# Side-chain recognition between an antibody Fv and MJ0327

The target is the uncharacterized protein MJ0327 from Methanocaldococcus jannaschii.

Target sequence: MINMKVAISMDVDKISNSFEDCKYFLIVRIDDNEVKSTKVIFNDESGKKSIVKENVNAIICKNISEENYKKFSKKIEIYHAEGDDVDKNISLFIEGELSKISNP

Starting Fv, with VH and VL each numbered sequentially: VH: EVQLLESGGGLVQPGGSLRLSCAASGFTISSYGMSWVRQAPGKGLEWVSSILINSKYTYYADSVKGRFTISRDNSKNTLYLQMNSLRAEDTAVYYCARPASELYNSDRNSIVWGQGTTVTVSS VL: QAVLTQPASLSASPGASASLTCTLRSGISVDSYQIYWYQQKPGSPPQYLLRYESESNKQQGSGVPSRFSGSKDASANAGILLISGLQSEDEADYYCMIKQSGRRVFGGGTKLTVL

This is the structural model for those sequences.
Amino acid sequence: MINMKVAISMDVDKISNSFEDCKYFLIVRIDDNEVKSTKVIFNDESGKKSIVKENVNAIICKNISEENYKKFSKKIEIYHAEGDDVDKNISLFIEGELSKISNP
Amino acid sequence: EVQLLESGGGLVQPGGSLRLSCAASGFTISSYGMSWVRQAPGKGLEWVSSILINSKYTYYADSVKGRFTISRDNSKNTLYLQMNSLRAEDTAVYYCARPASELYNSDRNSIVWGQGTTVTVSS
Amino acid sequence: QAVLTQPASLSASPGASASLTCTLRSGISVDSYQIYWYQQKPGSPPQYLLRYESESNKQQGSGVPSRFSGSKDASANAGILLISGLQSEDEADYYCMIKQSGRRVFGGGTKLTVL
């Protein structure tokens, strides 16, 4: 996996149950199958606009509203998280093991 | 040339144990997720187990969970399957496979199967 | 309920086309998965043919002729392997597979006969 950016919807140290109500987004840059850097964007009105500006390739979340799915899915692939462990889901994503959300 | 060679199969009694090995050549095993797939005589393919690049994460079919353990030794470029408490229904040819592990473009020529090793569980 | 369902057998004439289906059970959508296809001839290990997610995200296996192609029929919730210009050497068992969060699920396989 080369030069990928992924946004993960977060509460404290776990993947949030809600994309809309998460505390923050963790922006993870992956290159050569390794996490190279991370960046935090707080979930406020400015932060949701900033996710678009980050040019992420994908979103990992447990649940997403139909409204937000339609908003982001045109340009960003949205993946269903398996549980709430961040490291596990990053590992699953790197290896193409997560399924896409197609009908929120 | 990318190759996978399985070994360690044989005849074993129910309740017994075997360790299968899969020697990889032409690529570095630590850079890929790896899998075991089996095929009982006259039957279809059944996935058994997978290990991610981060070897902390392993996955098992329900039929083998708790009895089989997947692992690898990166210094030997070798994948293993430890099979305990073997049952007659574990009788199969066991293949190791390097599945397409990458989401984007890098898996175009990377999916490889070994020739298989036969495990027979019989009284 | 099987996660992936394939017809047990299919027959087609040399030179014709065969359309092999891989139907996902209700509750999961073909649009969410890459569909992997494998060919197996008697006495041999399986061989990777191709994977298909969309026209912009697909892969042909090394050395696999272009007459093998993948697609999806969303209304049938199915992946499709199309083999055009059938040759006698295409007589084999064909398996589909999907990845589900670290797990793999194979279909039961289709035996293709070229008559």

All structures and binding outcomes described here are computational estimates, and none has been measured.

## 1. VH E102V, VH L103F and VL K99R

The combination of VH E102V and L103F in CDR-H3 with VL K99R in CDR-L3 is predicted to be severely damaging. In the starting design, VH Glu102 grazes target Glu95, VH Leu103 rests against target Met1, Phe93 and Gly96, and VL Lys99 forms a salt bridge with target Glu97. The variant cannot be placed reliably on the target, so its contacts offer no explanation, and no single edit can be blamed. The starting design remains the current lead.

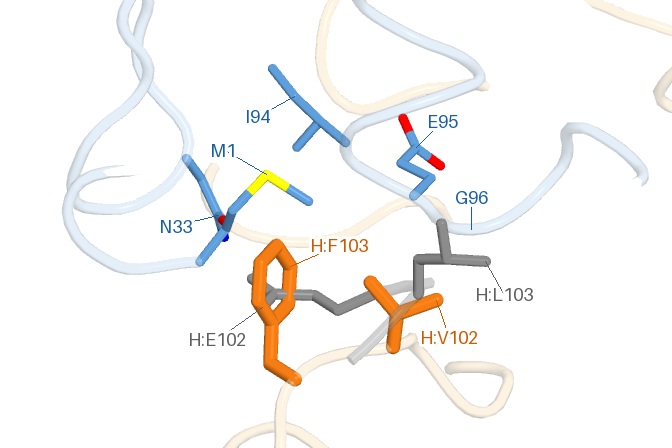
VH L103F and E102V near target Met1, Ile94 and Glu95, with the old binder laid onto the new pose, old side chains in gray, new ones in orange and target residues in blue. In every panel, a dashed line is a polar contact in that particular model; a bond that most other predictions lack is treated as absent in the text.

## 2. VH L103F

On its own, VH L103F is predicted to be beneficial, and the variant becomes the current lead. The aromatic ring keeps leucine's contact with target Met1 but gives up Phe93 and Gly96. Elsewhere, VH Arg108 gains a salt bridge to target Asp32, and VL Lys99 a hydrogen bond to the backbone of target Glu95. The benefit may therefore come from the way the loops settle around the larger residue. This edit alone evidently does not account for the first variant's result.

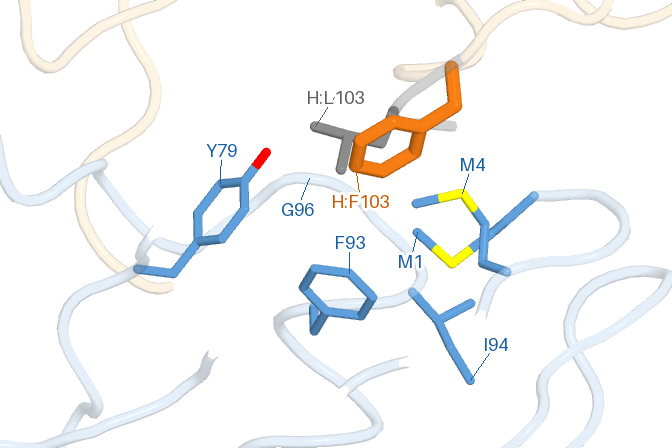
VH L103F among target Met1, Met4, Tyr79, Phe93, Ile94 and Gly96.

## 3. VH S101T and VL S101G

The calculation slightly favors VH S101T together with VL S101G, and both are carried forward. Neither serine nor threonine at VH position 101 holds a persistent contact with the target. In VL, glycine gives up the serine's hydrogen bond and packing with target Glu82 while preserving the main-chain hydrogen bond to target Glu97. Neighboring VL Gly102 loses its own backbone bond to Glu97. These losses do not explain the small gain, which could belong to either edit.

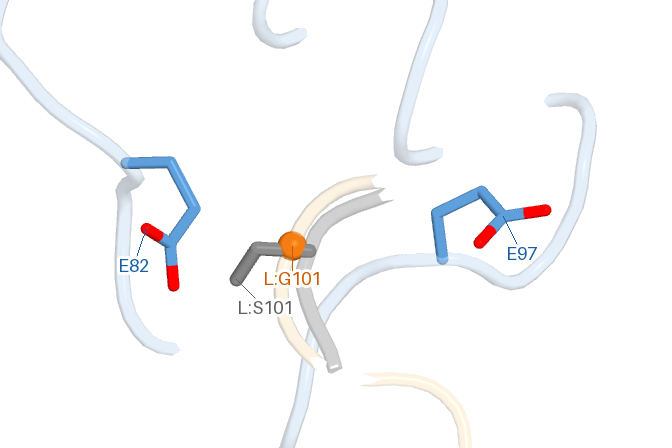
VL S101G beside target Glu82 and Glu97.

## 4. VL E53D, K99R and R104S

A variant carrying VL E53D, K99R and R104S is predicted to be slightly advantageous and takes over as the current lead. The shorter VL Asp53 retains the salt bridge to target Lys100, although it no longer packs against that residue and lies near the like charge of target Glu77. VL Arg99 does what lysine did, pairing with target Glu97 and bonding to the backbone of Glu95.

VL Ser104 surrenders the arginine's salt bridge to Glu97, while VL Gln100 gains hydrogen bonds to target Glu82 and Ser99. The contributions cannot be separated, but in this combination Glu97 appears not to need a second positive partner.

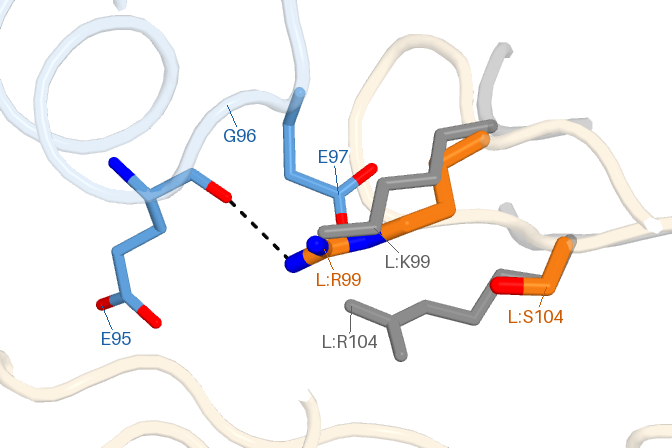
VL K99R and R104S with target Glu95, Gly96 and Glu97.

## 5. VH I29F

VH I29F, in CDR-H1, is predicted to be neutral and is not kept. Neither side chain engages the target steadily. VH Ser31 gains a backbone hydrogen bond to target Asn33 and VH Tyr104 picks up target Met1, while VL Gln100 loses its bonds to target Glu82 and Ser99. Contacts can thus shift far from an edit with no net predicted effect.

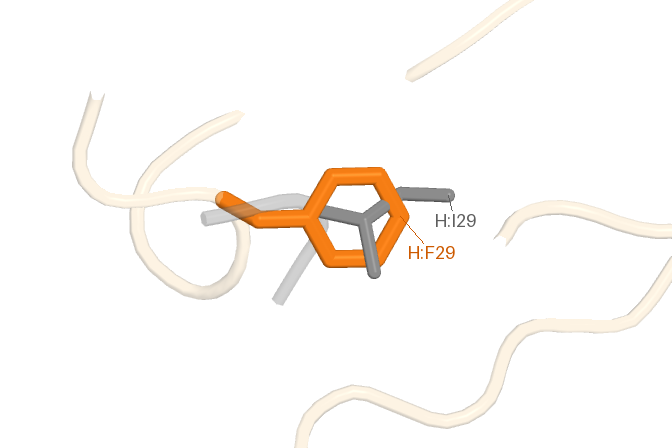
VH I29F, with no target residue near enough to be drawn.

## 6. VH I53R

The CDR-H2 edit VH I53R is predicted to be tolerated without benefit, so the current lead stands. Like isoleucine, arginine lies against target Asn33 and Glu95 and bonds to Glu95 through its main chain. Its aliphatic stem plausibly substitutes for the branched hydrocarbon. It adds a hydrogen bond to the backbone of Asn33, and VH Tyr104 engages target Met1 and Ile2, but the VL Gln100 bonds again disappear.

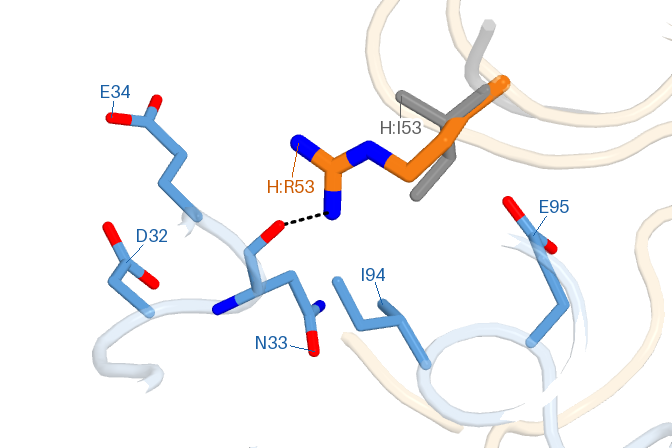
VH I53R near target Asp32, Asn33, Glu34, Ile94 and Glu95.

## 7. VL Q100R

VL Q100R is disfavored by the calculation and is set aside. Glutamine bonds to target Glu82 and Ser99, whereas arginine only brushes target Glu97 and forms no salt bridge despite the acids nearby. VH Glu102 gains a bond to target Asn33, but VH Gly33, Leu52 and Ile53 lose contacts with target Glu95, Leu92 and Asn33, respectively. Since variants 5 and 6 shed the glutamine's bonds without penalty, this wider loosening of VH may be the greater cost.

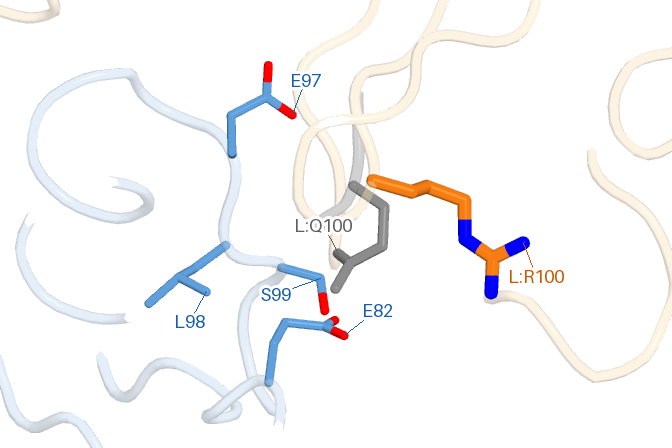
VL Q100R with target Glu82, Glu97, Leu98 and Ser99.

## 8. VH N54S

VH N54S is predicted to be strongly deleterious, and asparagine is retained. VH Asn54 makes only glancing contact with target Asp87, Ser91 and Glu95, and serine reaches just Ser91. Nearby VH Tyr57 loses its hydrogen bond to Asp87 and its packing against Ser91, although other VH residues gain contacts with target Met1, Asn33 and Ile94. The amide may help hold CDR-H2 against the target helix, but its direct contacts do not explain so large an effect.

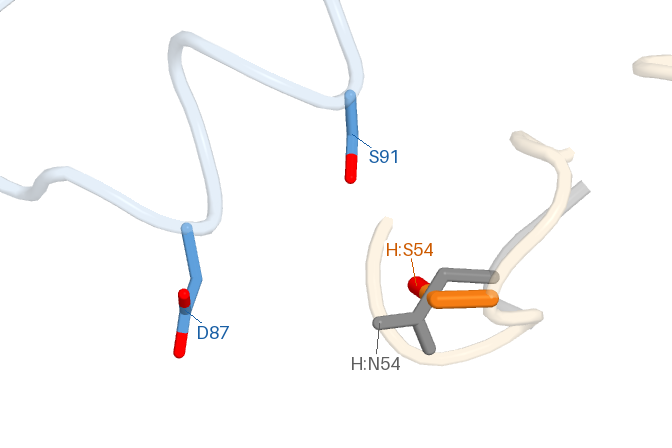
VH N54S beside target Asp87 and Ser91.

## 9. VL S104H

The calculation favors VL S104H, which enters the current lead. Where serine has no lasting contact, histidine forms a hydrogen bond with target Glu97. The imidazole reaches farther than a serine hydroxyl and can donate to a carboxylate, so the gain plausibly comes from restoring a polar link where the original arginine had one. The VL Gln100 bonds to target Glu82 and Ser99 are lost, further suggesting that they are dispensable.

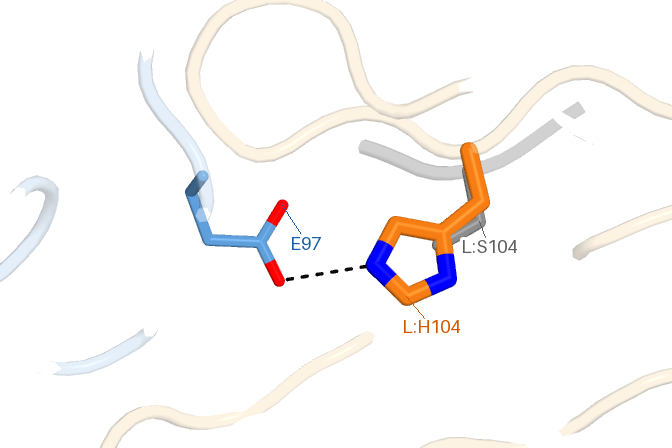
VL S104H and target Glu97.

## 10. VL N57R

VL N57R, in CDR-L2, is predicted to be slightly beneficial and is carried forward. Asparagine makes no steady contact, but the longer arginine lies against target Glu77 and hydrogen-bonds to Tyr79. Its proximity to the positive charge of target Lys100 may limit the gain. CDR-H3 also changes partners: VH Glu102 now bonds to target Tyr79 and packs against Tyr79 and Phe93, while VH Phe103 leaves target Met1.

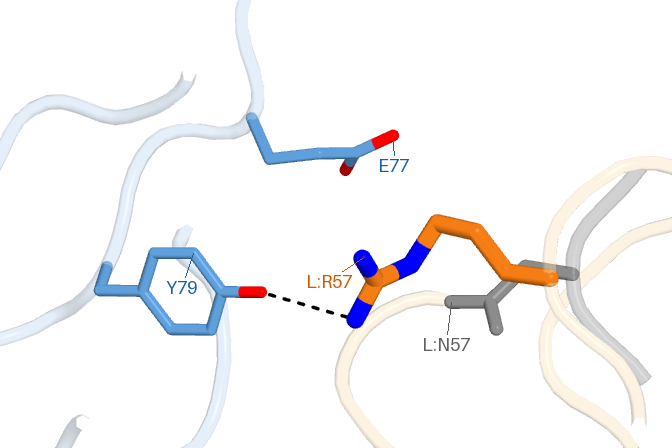
VL N57R beside target Glu77 and Tyr79.

## 11. VH G33Y, E102I and Y104Q

Together, VH G33Y, E102I and Y104Q are predicted to be highly damaging, and none is kept. VH Tyr33 packs against target Glu95 and Glu97 and bonds to the latter, where glycine hardly met Glu95. VH Ile102 preserves contact with target Phe93 and the main-chain bond to Ile94 but cannot supply glutamate's hydrogen bond to Tyr79. VH Gln104, like tyrosine, only skims target Met1.

In CDR-H2, despite some new contacts, VH Ile53 loses its backbone bond to target Glu95, and VH Tyr57 loses its bond to target Lys88 and its packing against Ser91. A bulky ring replacing glycine might displace the helix from this loop, though no edit is tested alone.

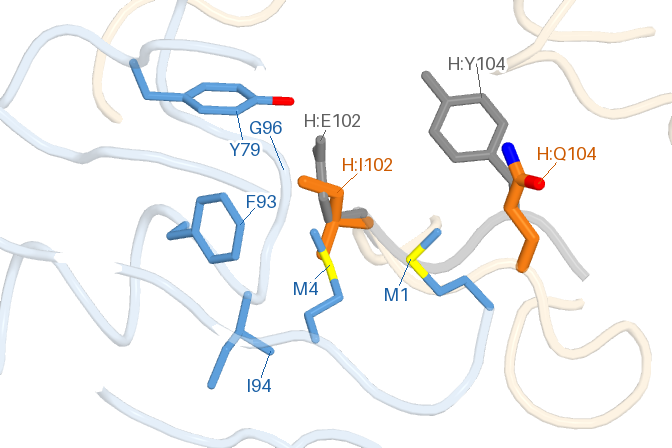
VH E102I and Y104Q with target Met1, Tyr79, Phe93 and Ile94.

## 12. VH A100T and F103G

Pairing VH A100T with F103G is predicted to be neutral, leaving the current lead unchanged. VH position 100 stays at the fringe of target Glu95. In the current lead, VH Phe103 nestles among target Ile2, Met4, Ile30, Asn33 and Ile94, and glycine abandons this largely hydrophobic patch. VH Glu102 meanwhile exchanges target Tyr79 and Phe93 for packing and a main-chain bond with Met1. A more flexible loop may compensate by adopting another arrangement, so even a well-packed ring need not be essential.

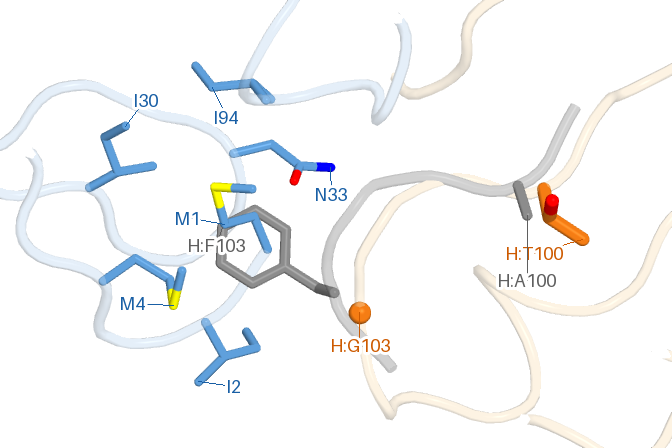
VH F103G and A100T with target Met1, Ile2, Met4, Ile30, Asn33 and Ile94.

## 13. VH L52Y

The calculation neither favors nor disfavors VH L52Y, and leucine stays. Tyrosine covers the same helical residues, target Ser91, Leu92 and Glu95, and extends to Glu97. Other VH residues gain some packing, while VL Arg99 loses contact with target Gly96. The site apparently has room for a ring, but leucine seems to supply the useful surface already.

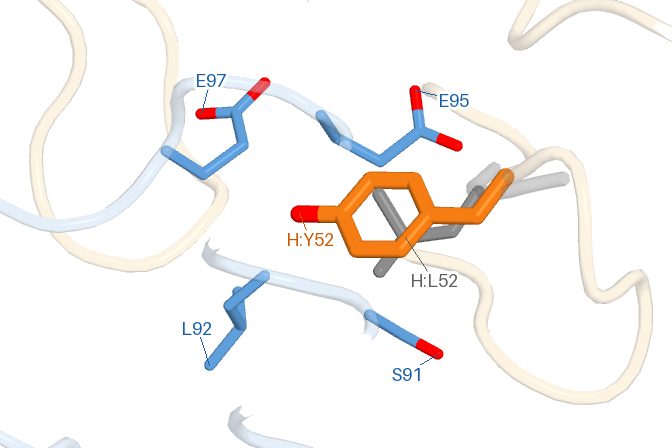
VH L52Y against target Ser91, Leu92, Glu95 and Glu97.

## 14. VL S29W

VL S29W, in CDR-L1, is predicted to be tolerated but brings no advantage and is not adopted. Serine lightly touches target Ser102, whereas tryptophan leans on Asn103. This polar stretch near the target's C-terminus probably offers an indole little hydrophobic surface to bury.

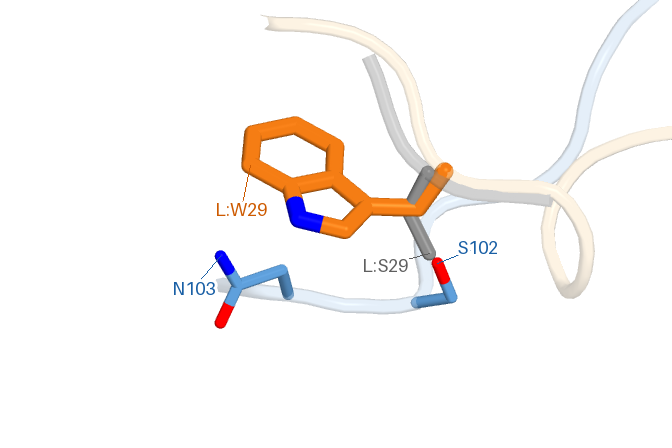
VL S29W near target Ser102 and Asn103.

## What the target asks of a binder

The best design overall is variant 10, which the calculation strongly favors over the start and models with a confident interface. It carries VH S101T and L103F, and VL E53D, N57R, K99R, S101G and R104H, the last reached by way of serine.

Final Fv: VH: EVQLLESGGGLVQPGGSLRLSCAASGFTISSYGMSWVRQAPGKGLEWVSSILINSKYTYYADSVKGRFTISRDNSKNTLYLQMNSLRAEDTAVYYCARPATEFYNSDRNSIVWGQGTTVTVSS VL: QAVLTQPASLSASPGASASLTCTLRSGISVDSYQIYWYQQKPGSPPQYLLRYDSESRKQQGSGVPSRFSGSKDASANAGILLISGLQSEDEADYYCMIRQGGRHVFGGGTKLTVL

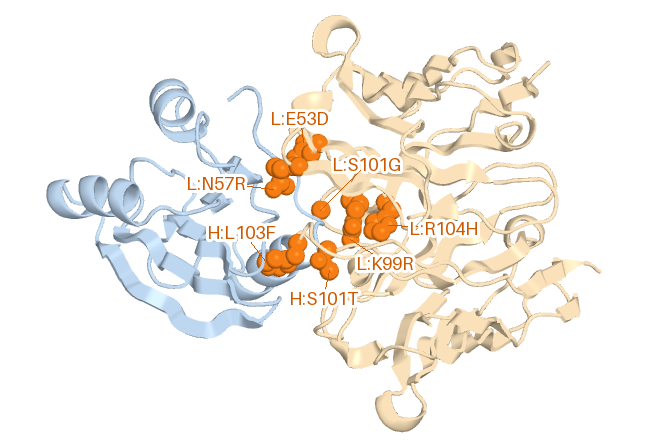
The whole final complex, with the target in pale blue, the binder in pale orange and side chains that differ from the start as orange spheres.

The predictions favor a binder that covers the target helix from Asp87 to Glu95 with hydrophobic and aromatic side chains: leucine or tyrosine at VH 52, alongside VH Tyr57 and Tyr59. VH 53 bonds to target Glu95 through its backbone and accepts isoleucine or arginine. In CDR-H3, VH Glu102 meets target Tyr79 and Phe93, and phenylalanine is preferred to leucine at VH 103, although glycine there is tolerated in company with VH Thr100.

The target loop after the helix is recognized mainly through polar contacts. The favored design surrounds target Glu97 with a positive side chain at VL 99, a hydrogen-bonding histidine at VL 104 and the main chain of VL Gly101. Target Lys100 pairs with an acid at VL 53 and bonds through its backbone to VL Ser32, while VL Arg57 adds a small predicted benefit in reaching target Glu77 and Tyr79.

The predictions argue against shortening VH Asn54 to serine or placing arginine at VL 100. Both combinations that put a branched hydrophobic residue at VH 102 are strongly disfavored, although that edit is never isolated. Extra bulk at VH 29, VH 52 or VL 29 earns nothing. Wherever a disfavored variant can be modelled, CDR-H2 loses some of its contacts with the helix, which suggests that preserving them matters more than adding new ones at the rim.